The surface this nanobody covered in the models was a patch of beta strands, bordered by loops and a short stretch of helix, on a putative phage head-tail adaptor from Lactobacillales. Every structure and every effect on binding described here came from computational prediction, and none was measured.

Target sequence: MLKYKPSDFNKKAQFGTTKSGHNPKNGNPIKEFVPQIGLKYAPRTRTMSQQYTIAGTTLEDTILIVIRHNKAVNKKLIVMLPDKTYYDIASISPDDSNNVITYDIVTLKLNTSIK

Starting nanobody: QVQLVESGGGSVQAGGSLRLSCAASGNVDDLKALGWFRQAPGKEREGVAALRKLHQRTYYADSVKGRFTVSLDNAKNTVYLQMNSLKPEDTALYYCAATERPIGRFRLSPSPYDYWGQGTQVTVSA

A model of the two together, with the target as the first chain:
């Protein structure tokens, strides 16, 4: 039985890099998001037990998404979700539920420094 | 601007349940998170529960986990706090709060939240 259905992947995330820029109002340095690839994803919810495991760690405020495996996705990329929030990739873990299609679980840590 | 109006407070015996509502109005489309806070007499305001609108991710203070549930009705722009198994120490003035900023590790702290309701009293008797 397949772990994922195609309909589970109904949201789009943008994966990209940043470039240096300046806030036009005050001249302060800012990071600007530069999208490179858009991928469909499925949200993943931790159980209460899993959330307890990461409580008090640097992963406490992270969220999980699932994407089909894509070689262009690596931990150096920044992720923008549909609400225009930005994330660092804390980890990418394989979730291979069959040999034809492979999926990755991507752990996202909120990044508030990008405009 | 966003206006928040809480309702559903009242008095209940320990072990009882209450459901709080917070109706949001005004420029609500830019809100990214809503939260419930409480303040008992002589104590500091503390975070109880928070909800991120993206994926409707929920967060809870340790003191209420398993007893309280926050939820959102997007069609009504109303966030709820279902409070079960109430204890006398849950007695407080409960505030709804909202923010247009993304929330992270400070999701249960007042500082990220720009909009606040007037509060609704919850009293739990022994």
């Amino acid at each position: 039985m397949l772990k994922y259905k195609p309909s589970d992947f109904n949201k789009k995330a943008q994966f990209g890099t940043t470039k240096s820029g300046h806030n036009p109002k005050n001249g302060n340095p800012i990071k600007e998001f530069v999208p490179q690839i858009g991928l469909k994803y499925a949200p993943r919810t931790r159980t209460m037990s899993q959330q307890y495991t990461i409580a008090g760690t640097t992963l406490e405020d992270t969220i999980l998404i699932v994407i089909r495996h894509n070689k262009a996705v690596n931990k150096k990329l920044i992720v923008m979700l549909p609400d225009k929030t930005y994330y660092d990739i804390a980890s990418i873990s394989p979730d291979d539920s069959n040999n034809v299609i492979t999926y990755d679980i991507v752990t996202l840590k909120l990044n508030t420094s990008i405009k | 601007q966003v206006q928040l109006v809480e309702s559903g407070g009242g008095s209940v015996q320990a072990g009882g349940s209450l459901r709080l509502s917070c109706a949001a109005s005004g420029n609500v489309d830019d809100l990214k998170a809503l939260g419930w806070f409480r303040q008992a007499p002589g104590k500091e305001r503390e975070g109880v529960a928070a909800l991120r609108k993206l994926h409707q991710r929920t967060y809870y203070a340790d003191s209420v986990k398993g007893r309280f549930t926050v939820s959102l009705d997007n069609a009504k722009n109303t966030v709820y706090l279902q409070m079960n198994s109430l204890k006398p120490e849950d007695t407080a003035l409960y505030y709804c709060a909202a923010t247009e900023r993304p929330i992270g590790r400070f999701r249960l702290s007042p500082s990220p939240y720009d909009y606040w309701g007037q509060g609704t009293q919850v009293t739990v008797s022994a």

Numbering runs sequentially along each chain, with no antibody scheme applied. Each candidate was built on, and compared with, the best design up to that point, called the reference. The starting nanobody, which could not be placed on the target with confidence, was the first reference.

## Candidate 1: R57I

The predicted binding outlook for R57I, in CDR2, was strongly positive. The nanobody now settled into a defined position, with its I57 against target I63. Replacing a long, charged side chain with a compact hydrophobic one probably suited that nonpolar strand residue. This became the reference.

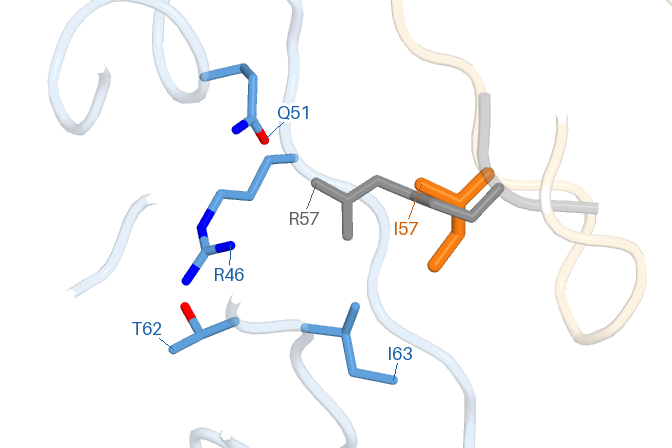
R57I near target R46, Q51, T62 and I63, with the old side chain gray, the new one orange and target residues blue. The close-ups each come from a single predicted structure, whose polar contacts are dashed; some don't hold up in repeat predictions, and the text doesn't count them.

## Candidate 2: Y59R and R105K

Under Y59R in CDR2 and R105K in CDR3, predicted affinity moved downward. Binder Y59 had grazed target I63, whereas arginine hydrogen-bonded to the backbone of target E60. Binder R105 had formed a salt bridge with that glutamate, while lying near the like-charged target K109; lysine rested against target D61 instead. Losing the bridge may have mattered, but the two mutations could not be separated, and neither was kept.

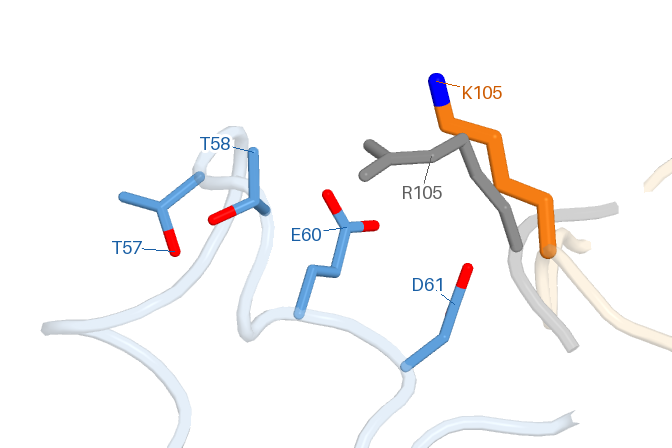
R105K with target T57, T58, E60 and D61.

## Candidate 3: R52L and P102R

The modelled consequence of R52L in CDR2 and P102R in CDR3 was weakened binding. Binder R52 had made a salt bridge to target D83 and a hydrogen bond to target Y87, and leucine offered no lasting contact in return. Binder P102 had lain against target T85 and L110, of which arginine retained only T85. Binder R105 also left target E60 for D61, which gained a salt bridge from binder R107. Either mutation could have been responsible, and the reference stood.

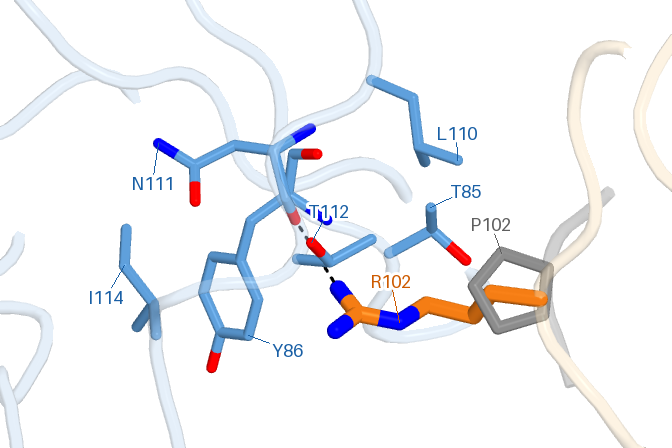
P102R with target T85, Y86, L110, N111, T112 and I114.

## Candidate 4: L54F

Binding-wise, the L54F variant was predicted to be severely impaired. The CDR2 leucine had fitted against target L81 and D83, and with phenylalanine the complex could no longer be modelled reliably. Both side chains are hydrophobic, so the larger, rigid ring was probably the wrong shape for this spot. Leucine stayed.

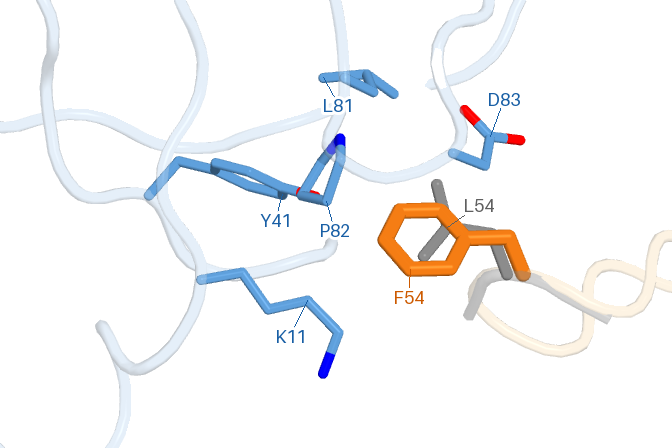
L54F with target K11, Y41, L81, P82 and D83.

## Candidate 5: P102V

For P102V, the computed outlook was negative. Valine touched target T85 and L110 just as proline had, but binder R105 traded its salt bridge with target E60 for simple packing and a backbone hydrogen bond to target D61. Proline restricts the backbone, so it may have been holding CDR3 in a useful shape. The mutation was dropped.

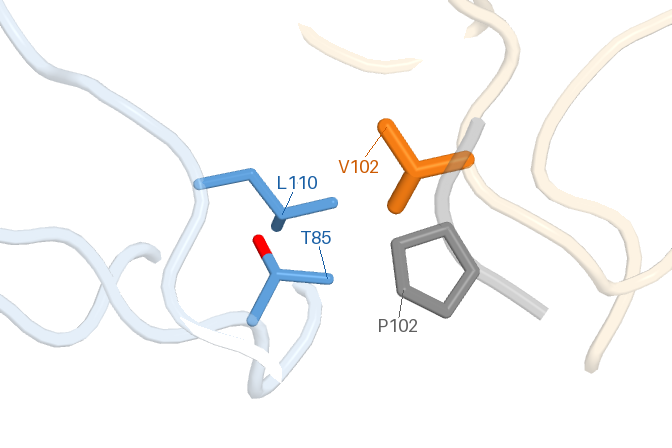
P102V with target T85 and L110.

## Candidate 6: K32H

With K32H in CDR1, expected affinity fell. Both side chains lay against target D83, while the salt bridge from binder R105 to target E60 disappeared. Histidine is mostly uncharged at neutral pH and plausibly complemented the aspartate less well than lysine, which was retained.

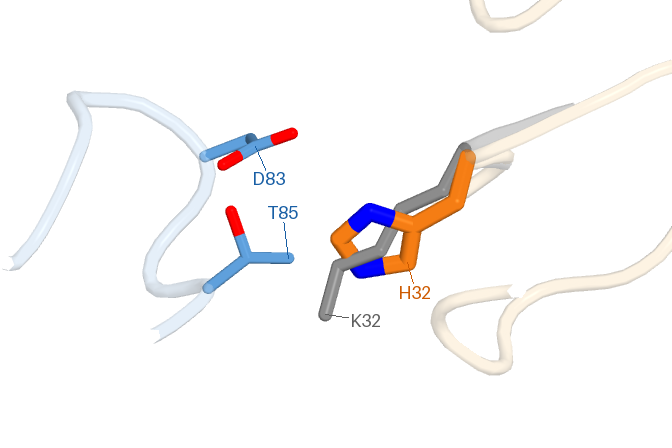
K32H with target D83 and T85.

## Candidate 7: P102T

P102T resulted in weaker predicted binding. Threonine, like valine, preserved the contacts with target T85 and L110, and again binder R105 lost its salt bridge to target E60. Touching the same residues apparently did not replace whatever proline's ring did for the loop. The reference was unchanged.

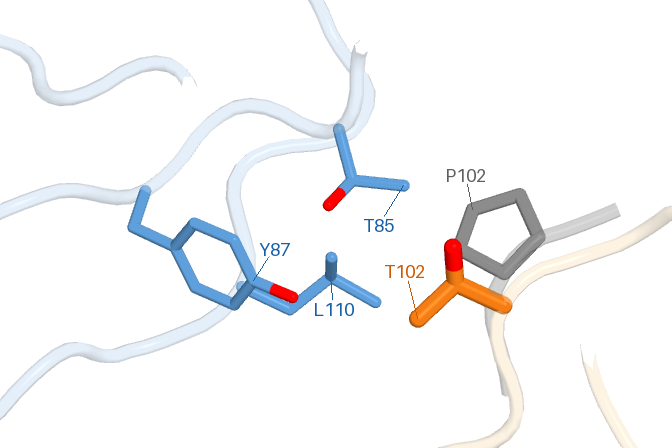
P102T with target T85, Y87 and L110.

## Candidate 8: H55L and P102E

The variant carrying H55L in CDR2 and P102E was heavily impaired in predicted binding, and no trustworthy complex emerged. Binder H55 had nestled against target K11, Y41 and P43 and hydrogen-bonded to Y41, a bond that leucine's side chain cannot make. Glutamate, meanwhile, put a charge where proline had met target T85 and L110. Both were plausible causes, and both were discarded.

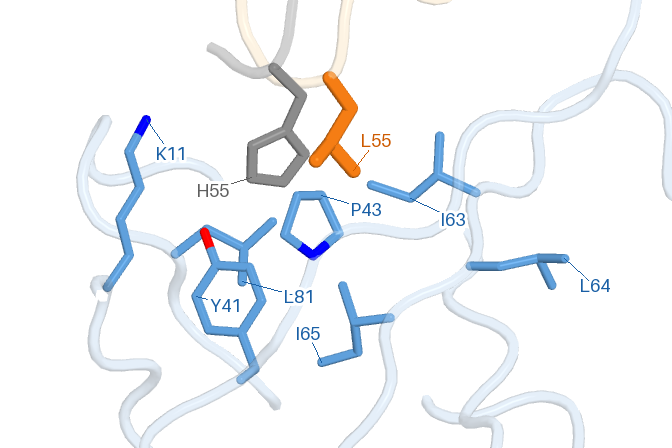
H55L with target K11, Y41, P43, I63, L64, I65 and L81.

## Candidate 9: A33W and P112Q

The modelled outlook for A33W in CDR1 and P112Q in CDR3 was positive. Neither position consistently touched the target, before or after. Elsewhere, binder R107 gained a hydrogen bond to the backbone of target E60, while binder P102 slipped off target T85. Binder R105 lost both its bridge to E60 and its unfavorable closeness to target K109. An indirect adjustment of the loops was possible, but the contacts did not explain the gain or single out either mutation. Both entered the reference.

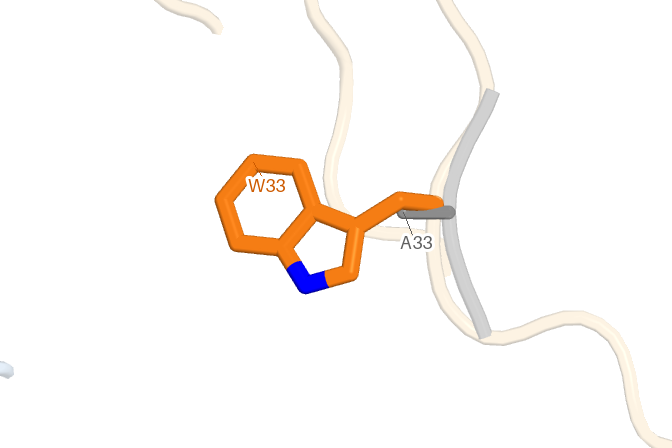
A33W, with no target residue close enough to be drawn.

## Candidate 10: S111K

Under S111K in CDR3, computed affinity stayed about where it was. Neither serine nor lysine engaged the target, although binder R105 picked up a contact with target D61. The position probably lay too far from the interface for the added charge to matter, and the mutation was not carried forward.

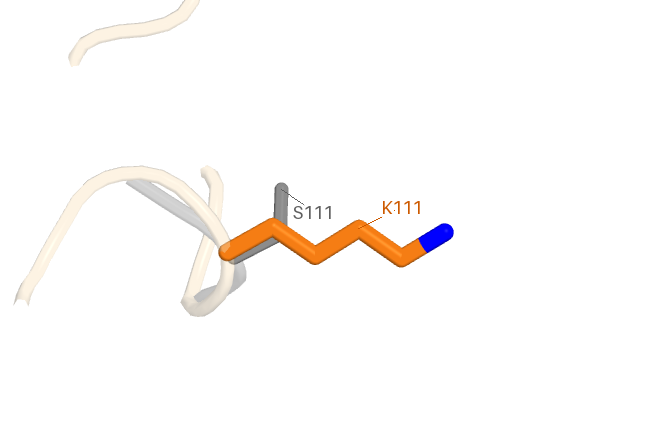
S111K, with no target residue near enough to appear.

## Candidate 11: R52M

The predicted consequence of R52M was strengthened binding. Methionine gave up arginine's salt bridge to target D83 and hydrogen bond to target Y87, and leaned against target I63 instead. Binder K32 gained a hydrogen bond to target T85, and binder R105 recovered its bridge to target E60. Methionine's long, flexible chain may have reached a nonpolar surface that leucine had missed, though leucine was tried only alongside P102R and on an earlier reference. R52M was kept.

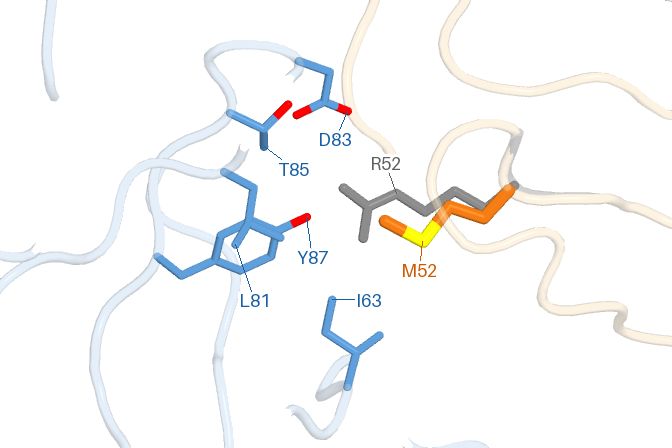
R52M with target I63, L81, D83, T85 and Y87.

## Candidate 12: P102L

As far as predicted binding went, P102L was much worse. Proline had been touching target T85 and L110 in this reference, whereas leucine met T85 and target T112. Binder K32 moved its hydrogen bond from T85 to the backbone of target D83, and binder R105 and R107 both lost their polar links to target E60. A bulkier residue with a freer backbone probably displaced the loop, so proline remained.

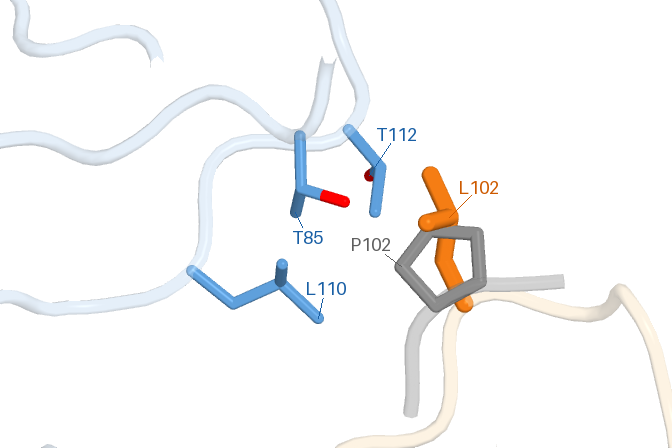
P102L with target T85, L110 and T112.

## Candidate 13: R107G

R107G, in CDR3, had a strongly negative computed outlook. Glycine could not replace arginine's hydrogen bond to the backbone of target E60. Binder Y59 and framework Y60 also came away from the target's helical Q51 and M48. New contacts from binder L54 to target K11 and binder F106 to target E60 did not compensate. The arginine appeared to steady this side of the interface and was retained.

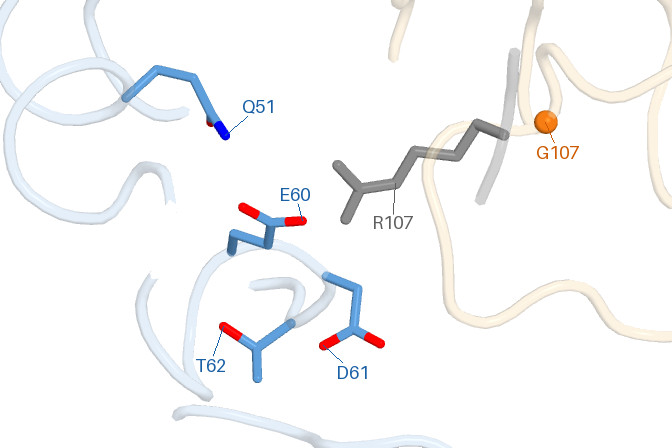
R107G with target Q51, E60, D61 and T62.

## Candidate 14: R107E

With R107E, modelled affinity dropped sharply. Where arginine had bonded to the backbone of target E60, glutamate left the nanobody without a credible placement. It cannot donate that hydrogen bond, and target E60 and D61 probably repelled it. Together with the glycine result, this suggested a need for a long, positive donor. The reference stood.

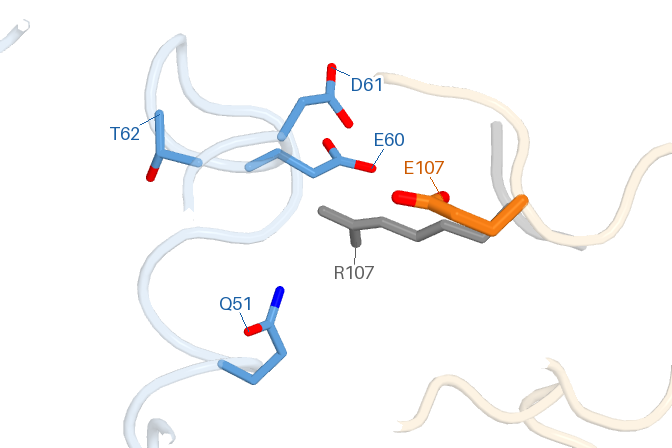
R107E with target Q51, E60, D61 and T62.

## Candidate 15: P102S and I103K

P102S and I103K, neighbors in CDR3, greatly weakened predicted binding. Serine kept proline's contact with target T85 but lost target L110, which lysine only brushed, as isoleucine had. Farther away, binder I57, Y59 and Y60 lost hold of target I63, Q51 and M48, respectively. The result fitted the other proline replacements, but the lysine's share was unknown. Neither mutation was kept.

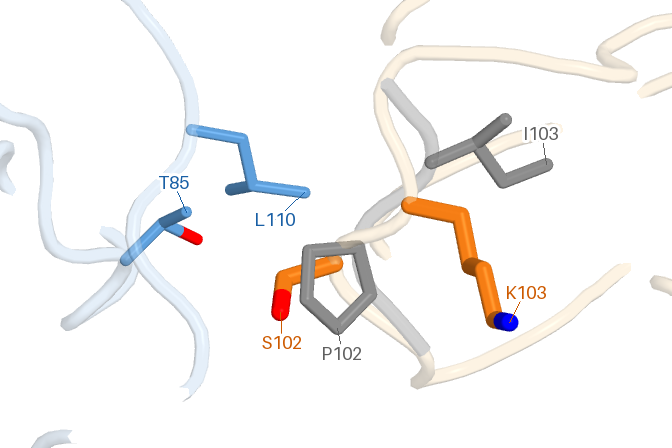
P102S and I103K with target T85 and L110.

## Candidate 16: G104H

In binding terms, the G104H variant in CDR3 was predicted to be impaired. Glycine had skimmed target D61 and L110, and histidine pressed more fully against L110. However, binder K32 lost its hydrogen bond to target T85, and binder Y59 and Y60 left the target helix. The added bulk may have nudged the nanobody out of position, and glycine stayed.

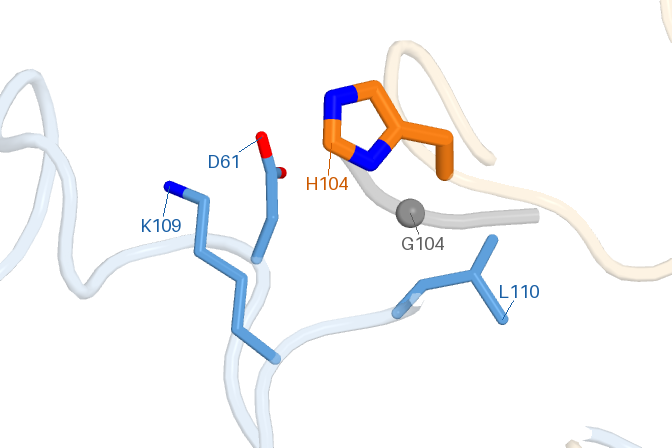
G104H with target D61, K109 and L110.

## What the predictions favored

The best design was candidate 11, carrying A33W, R52M, R57I and P112Q. It had a confidently modelled interface and far better predicted binding than the start.

Final nanobody: QVQLVESGGGSVQAGGSLRLSCAASGNVDDLKWLGWFRQAPGKEREGVAALMKLHQITYYADSVKGRFTVSLDNAKNTVYLQMNSLKPEDTALYYCAATERPIGRFRLSPSQYDYWGQGTQVTVSA

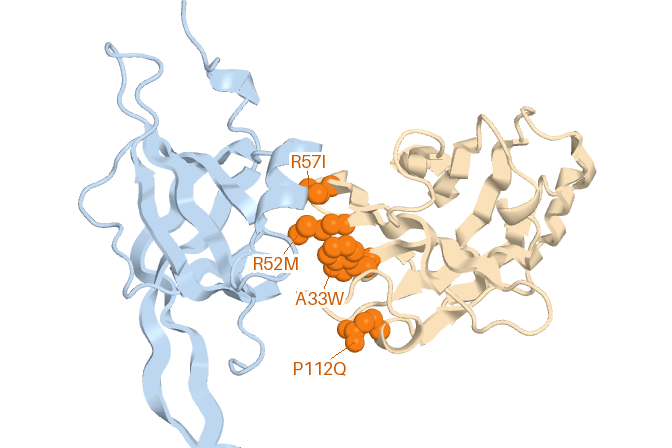
The whole final complex, with the target pale blue, the binder pale orange and side chains that differ from the start as orange spheres.

On the target's strands, the predictions favored nonpolar side chains against I63, supplied by binder I57 and M52. Binder L54 fitted target L81, P82 and D83, while binder H55 offered a hydrogen-bonding ring to the patch formed by target K11, Y41 and P43, although it was never changed alone. Binder Y59 and Y60 covered Q51 and M48 on the target helix.

Beside the acidic loops, the models preferred positive residues: binder K32 by target D83 and T85, and binder R107 at the backbone of target E60. Binder R105 added a salt bridge to E60, though one improvement came despite its loss. Over target T85 and L110, CDR3 did best with proline at 102 and glycine at 104.

The changes to avoid, by these predictions, were a bulky ring at binder position 54, histidine at 32 or 104, removing or reversing the charge at 107, and replacing P102, even with a residue that touched the same target surface.